Engineer: The target is the probable S-adenosyl-L-methionine-binding protein VNG_1115H from Halobacterium salinarum.

Target sequence: MYATPIGYADTRFETAADAPRQGVETPYAANVQVYESFRGGLVGLEPDDRVVVVWWADDADRDVLAVRDGDRGVFTTRSPARPNPVCITPCELLAVDAADGTLAIRGVDMAHGSPVLDLKPALD

Starting minibinder: SLEGLNFDELLEEAEEVISQIKNPSTKKTARKLLYEIVKDYKALEKEEPNEEVEKMLKLSAVYLYRNIQVFKRMLKRDREEAAKQ

The predicted pose of the binder on its target:
Amino acid sequence: MYATPIGYADTRFETAADAPRQGVETPYAANVQVYESFRGGLVGLEPDDRVVVVWWADDADRDVLAVRDGDRGVFTTRSPARPNPVCITPCELLAVDAADGTLAIRGVDMAHGSPVLDLKPALD
Amino acid sequence: SLEGLNFDELLEEAEEVISQIKNPSTKKTARKLLYEIVKDYKALEKEEPNEEVEKMLKLSAVYLYRNIQVFKRMLKRDREEAAKQ
Repeated sequence: MYATPIGYADTRFETAADAPRQGVETPYAANVQVYESFRGGLVGLEPDDRVVVVWWADDADRDVLAVRDGDRGVFTTRSPARPNPVCITPCELLAVDAADGTLAIRGVDMAHGSPVLDLKPALD
Repeated sequence: SLEGLNFDELLEEAEEVISQIKNPSTKKTARKLLYEIVKDYKALEKEEPNEEVEKMLKLSAVYLYRNIQVFKRMLKRDREEAAKQ
């Protein structure tokens, strides 16, 4: 099985270490840049919607099954260090240019260049 | 080089590019993008100076630089669509 990225994240975080660690006290703006062949999927997205960005943490340790010295399994956490580092980040949608494939979002926590696998409406 | 980026100079360039966009919806989208970038930068300027704040100010200028390329693509598409009319 393989997931083809639909685009990538353009963020000011050059590495994962630059991203917020204590939750988002000052949520930053960023872009999702959607590749041309997937831009038809952006029809109907509106500013002020909330979207969930589904992305892949390229640099994550994939050999982790336990945390807290074995007290908890990784599946009780949202840590990107897990067998399949599929990450989910709810964001505010600020603006959309569907023809360019540009989504401006707020509340990101991923490094610049992170592959985006999917976009979903938020259920909150 | 990206090492010598000056946010105020980039902001002037972004405003100049956006000012040339004729389609109202496209121009509004570009203005919103720029507004949000400037908002974040100004919030960082108000924080107490430290190495993390200074790094994030620099990275914010790099982010604006990349968004100028987005504005230029929007302008190019705008001009091509205008030429078809």

Analyst: All structures and binding effects here are computed, not measured, and may be mistaken.

Engineer: The first round makes binder edits T29->I, L59->K, Y63->F and R66->H. On the target, T29 grazes A95 through D97, L59 touches R12 and E14, Y63 hydrogen-bonds to A30 and N31, and R66 pairs with D10. Does the binder become less sticky?

Analyst: No, it is predicted to be about equally sticky, so the starting design remains our template. K59 gains salt bridges to target E14 and D18, perhaps offsetting the lost Y63 hydrogen bonds and R66 salt bridge.

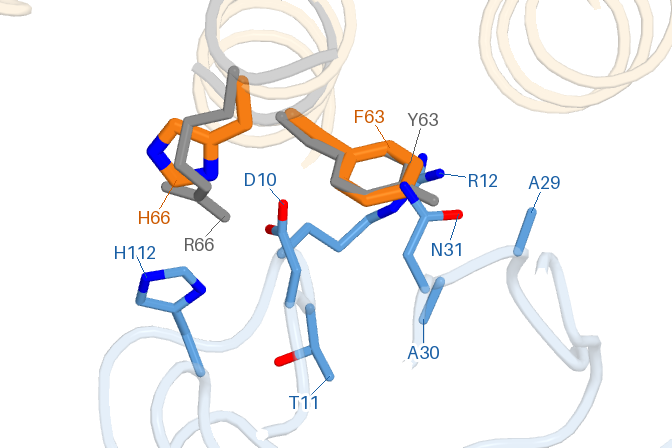
Y63->F and R66->H near target D10, A30 and N31, with old side chains gray, new ones orange and target residues blue. In every panel, a dashed line is a polar contact in that particular model; the discussion ignores those that don't recur across predictions.

Engineer: T26 has no steady partner, while K55, N67 and R73 engage target D18, N31 and D100 respectively. Would binding be better or worse after T26->H, K55->H, N67->H and R73->H?

Analyst: Far worse, by prediction. The first three histidines make hydrogen bonds, but H73 loses target Q33 and D100, which may contribute.

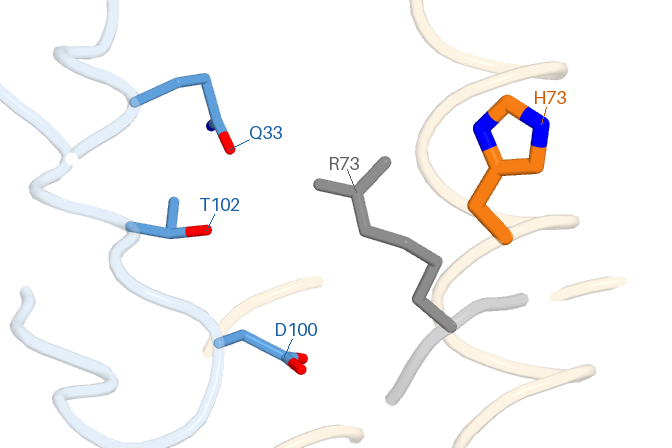
R73->H beside target Q33, D100 and T102.

Engineer: Should E36->D, D40->W, S60->W and Y63->Q go into affinity maturation? E36 and D40 pair with target R106, and D40, S60 and Y63 contact target R12.

Analyst: No, they seem to undermine predicted binding severely. No reliable placement emerges, possibly because both target arginines lose partners together.

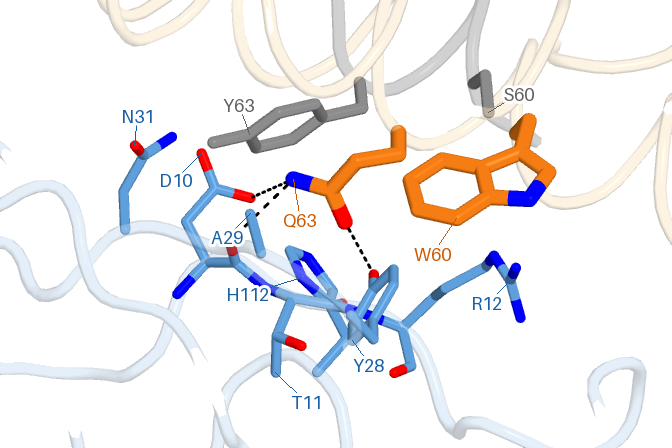
Y63->Q and S60->W around target R12, Y28 and N31.

Engineer: Do T29->I, K32->R, K55->Y and V70->Y reduce the binder's hold? The old residues meet target D97, L94, D18 and T102 respectively.

Analyst: No, the modelled hold is about the same. R32, Y55 and Y70 hydrogen-bond to target L94, D18 and D97, perhaps balancing the loss of K55's salt bridge and Y63's bond to target A30.

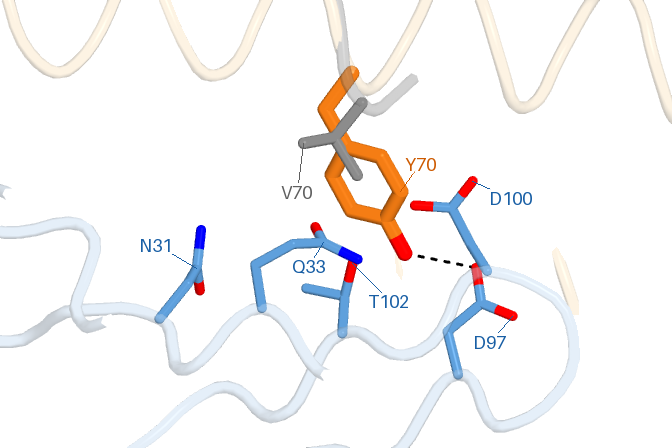
V70->Y near target D97, D100 and T102.

Engineer: With L33->M, E36->D, L59->K and R66->L, is the binder less sticky? L33 and L59 touch target A104 and R12, while E36 and R66 pair with target R106 and D10.

Analyst: Yes, far less sticky in the prediction, with no dependable pose. Shortening one salt-bridge partner and removing another's charge could be responsible.

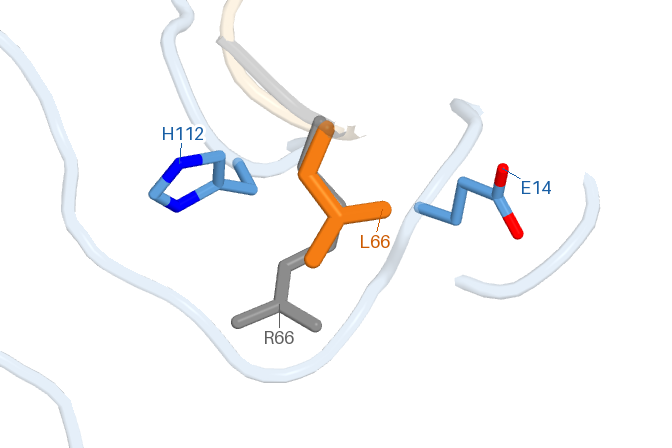
R66->L with target E14 and H112, the old binder overlaid on the new pose.

Engineer: Would binding be better or worse after K55->H, L57->K, V70->Y and M74->F? L57 has no steady contact, and the others meet target D18, T102 and D97.

Analyst: Neither, it is expected to be similar. Y70 hydrogen-bonds to target Y8 and D10, and F74 covers target D97, D100 and T102. Losing K55's salt bridge and some Y63 packing may cancel those gains.

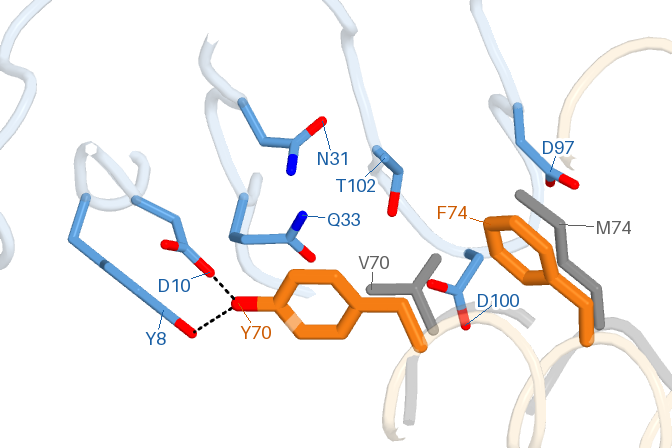
V70->Y and M74->F among target Y8, D10, D97 and D100.

Engineer: Should we adopt K39->Y, D40->W, M56->Y and R77->S? K39 lies near target R106, D40 bridges target R12 and R106, M56 touches target F13 and Y28, and R77 pairs with target D97.

Analyst: No, computed binding falls sharply. W40 lies against target T26 and P27, while the other three make little contact. The lost salt bridges are a likely cause.

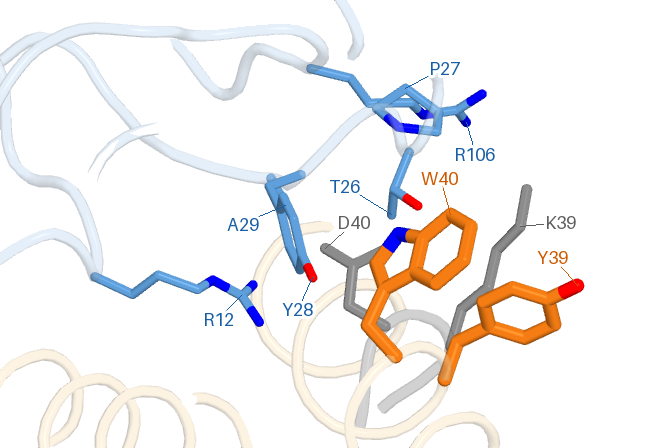
D40->W and K39->Y near target R12, P27 and R106.

Engineer: Does V70->Y alone reduce the hold? The valine rests against target T102.

Analyst: No, the predicted hold becomes firmer, and this becomes the template. Y70 hydrogen-bonds to target Y8 and D10 and touches Q33, apparently reaching polar partners that valine cannot.

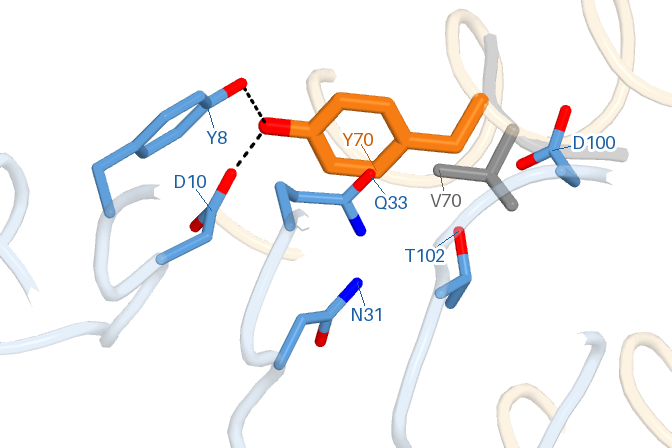
V70->Y with target Y8, D10 and Q33.

Engineer: Next come K32->M, E36->F, Y70->R and R77->M, whose old side chains contact target L94, R106, D10 and A99 respectively. Is the binder less sticky?

Analyst: No, about equally sticky as modelled. R70 forms a salt bridge with target D10 and hydrogen-bonds to N31, Q33 and T102. That may compensate for target R106 losing its bridges to binder positions 36 and 40.

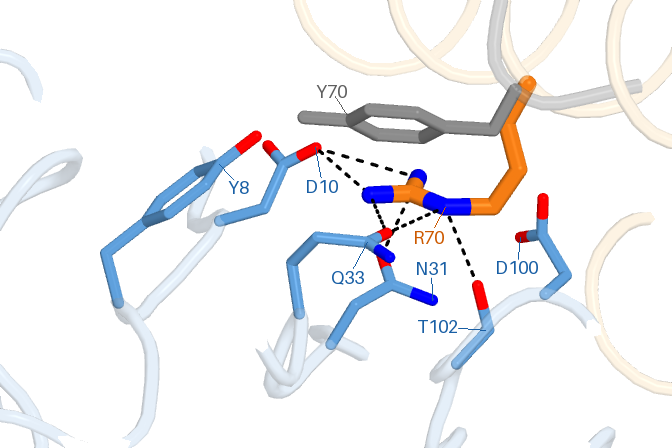
Y70->R among target D10, N31, Q33 and T102.

Engineer: Is binding better or worse after T26->S, L33->F, E47->K and Y70->V? T26 and E47 make little or no contact, L33 touches target A104, and Y70 bonds to target Y8 and D10.

Analyst: Neither, the prediction is similar. F33 spreads across target A95 and T102 through A104, possibly making up for the missing tyrosine.

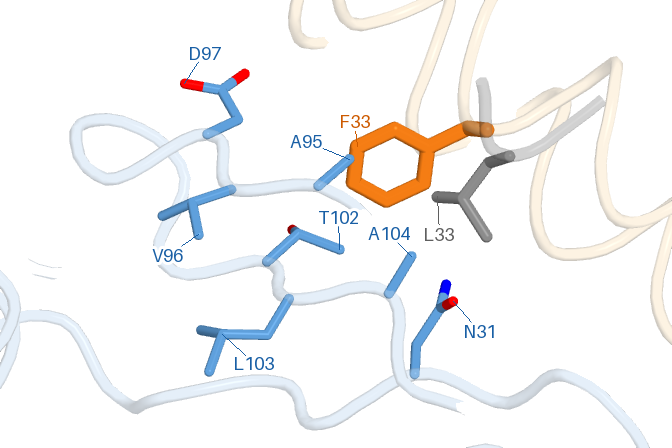
L33->F beside target A95, T102, L103 and A104.

Engineer: Should T29->I, K55->R, Y63->F and M74->F go forward? T29 bonds to target V96's backbone, K55 pairs with target D18, Y63 bonds to target A30 and N31, and M74 touches target D100 and T102.

Analyst: Yes, together they boost predicted binding and join the template. R55 bridges target E14 and D18, F63 lies against target D10 through R12, and I29 and F74 meet target D97. The extra charge pairing may help, though no edit is isolated.

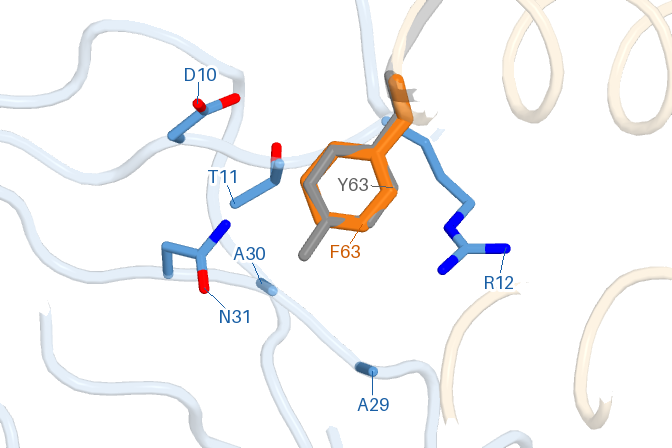
Y63->F near target D10, T11, R12 and A30.

Engineer: Do I29->H, M56->Y, Y70->T and F74->K reduce the hold? I29 and F74 touch target D97, M56 nestles among target R12, F13 and Y28, and Y70 bonds to target D10.

Analyst: Yes, the computed hold is reduced. H29 adds contacts and K74 pairs with target D97 and D100, but Y56 gives up methionine's packing and T70 disengages. Those losses probably outweigh the gains.

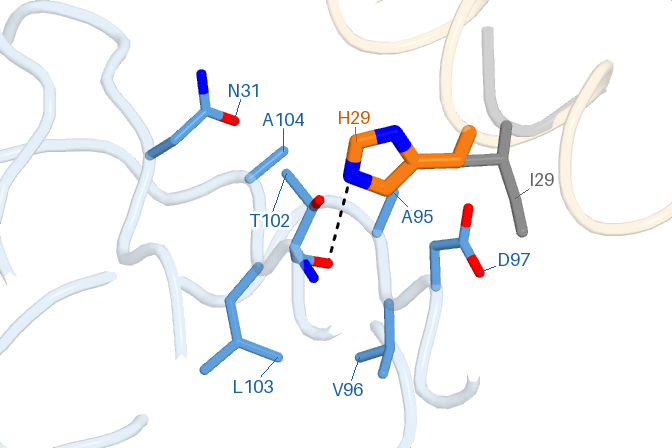
I29->H among target A95, D97, T102 and A104.

Engineer: D40 pairs with target R12 and R106 and bonds to A29's backbone. With D40->V alone, is the binder less sticky?

Analyst: Yes, predicted stickiness drops greatly, and the pose becomes uncertain. Valine offers neither charge nor side-chain hydrogen bonds, suggesting that aspartate anchors this region.

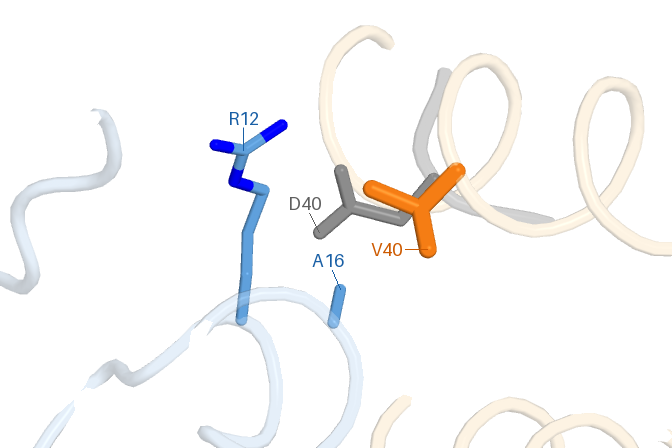
D40->V with target R12 and A16, the old binder overlaid on the new pose.

Engineer: Would binding be better or worse after G4->D, L11->E, K32->R and L33->M? G4 and L11 have no steady target contact, while K32 and L33 touch target L94 and A104.

Analyst: Slightly better in the prediction, so all four enter the template. R32 adds a hydrogen bond to target L94's backbone, M33 only brushes the surface, and D4 and E11 stay unengaged. The contacts do not clearly explain the gain.

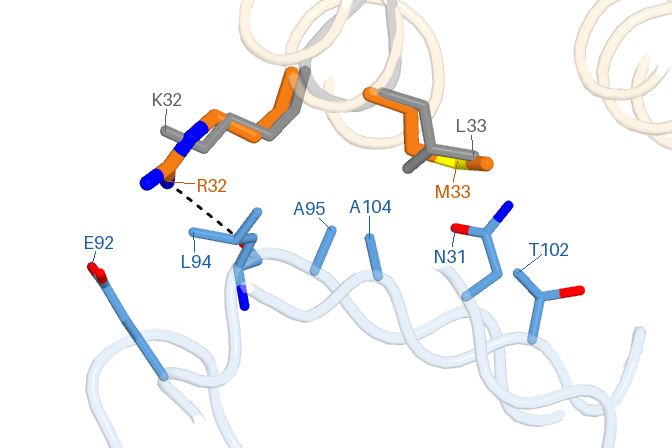
K32->R and L33->M near target L94, T102 and A104.

Engineer: Should R32->I go into affinity maturation? It replaces the arginine bonded to target L94's backbone.

Analyst: It is optional, as modelled binding seems unaffected, and the template keeps R32. I32 rests on target L94 and A95, so nonpolar contact may substitute for the bond.

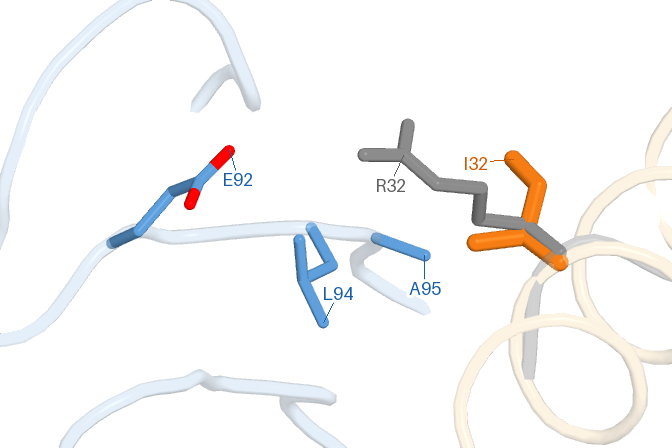
R32->I beside target E92, L94 and A95.

Engineer: N67 hydrogen-bonds to target N31. Does N67->Q reduce the hold?

Analyst: Yes, the predicted hold is slightly reduced. Q67 bonds to both target N31 and D10, so the contacts leave this unexplained. The longer side chain might fit less comfortably.

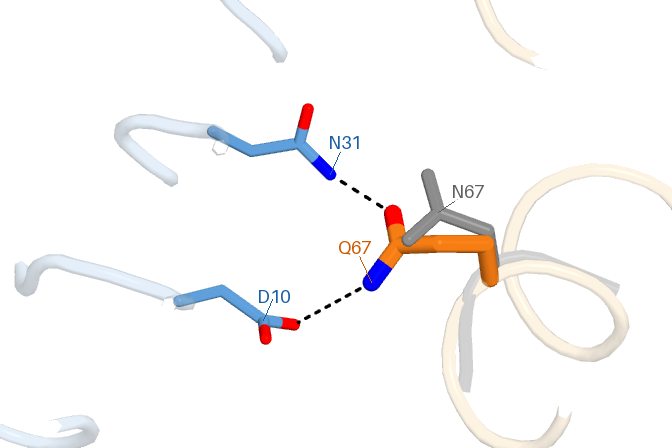
N67->Q with target D10 and N31.

Engineer: With D40->W alone, replacing the partner of target R12 and R106, is the binder less sticky?

Analyst: Yes, far less sticky as computed. W40 touches target R12, P27 and Y28, but the salt bridges vanish and binder L44 and M56 lose contacts. As with valine, the missing charge is the likely problem.

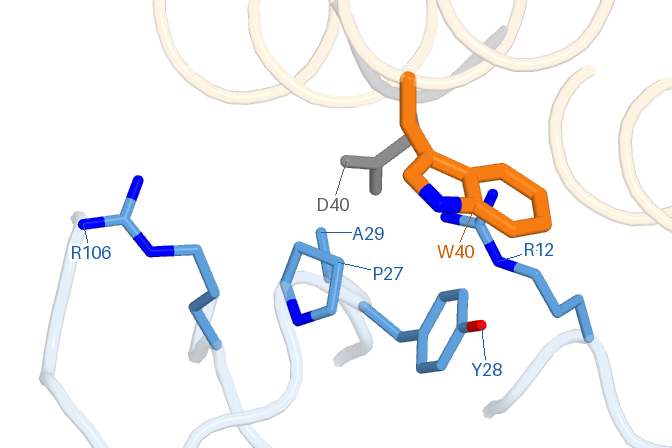
D40->W among target R12, P27, Y28 and R106.

Engineer: Which design is best overall?

Analyst: The current template, predicted to bind far better than the start. It carries G4->D, L11->E, T29->I, K32->R, L33->M, K55->R, Y63->F, V70->Y and M74->F.

Final sequence: SLEDLNFDELEEEAEEVISQIKNPSTKKIARRMLYEIVKDYKALEKEEPNEEVERMLKLSAVFLYRNIQYFKRFLKRDREEAAKQ

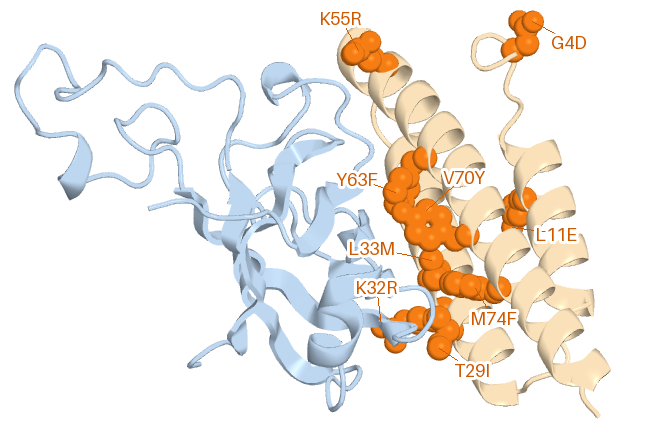
The final complex, with the target pale blue, the binder pale orange and the changed side chains as orange spheres.

Engineer: What does this target want from a binder?

Analyst: The predictions favor matched charges along the binder's second and third helices. The clearest cases are aspartate at 40, facing target R12 and R106, and a long, hydrogen-bonding side chain such as tyrosine at 70, reaching target D10. The best design also pairs E36 with target R106 and sets arginines at 55, 66, 73 and 77 against target acids. M56, F63 and F74 supply packing, though support for these positions comes only from grouped edits.

Position 32 accepts arginine or isoleucine, while 67 slightly prefers asparagine to glutamine. The predictions argue against hydrophobic replacements at 40, against stripping several salt bridges without compensation, and against assuming that an extra hydrogen bond improves a design.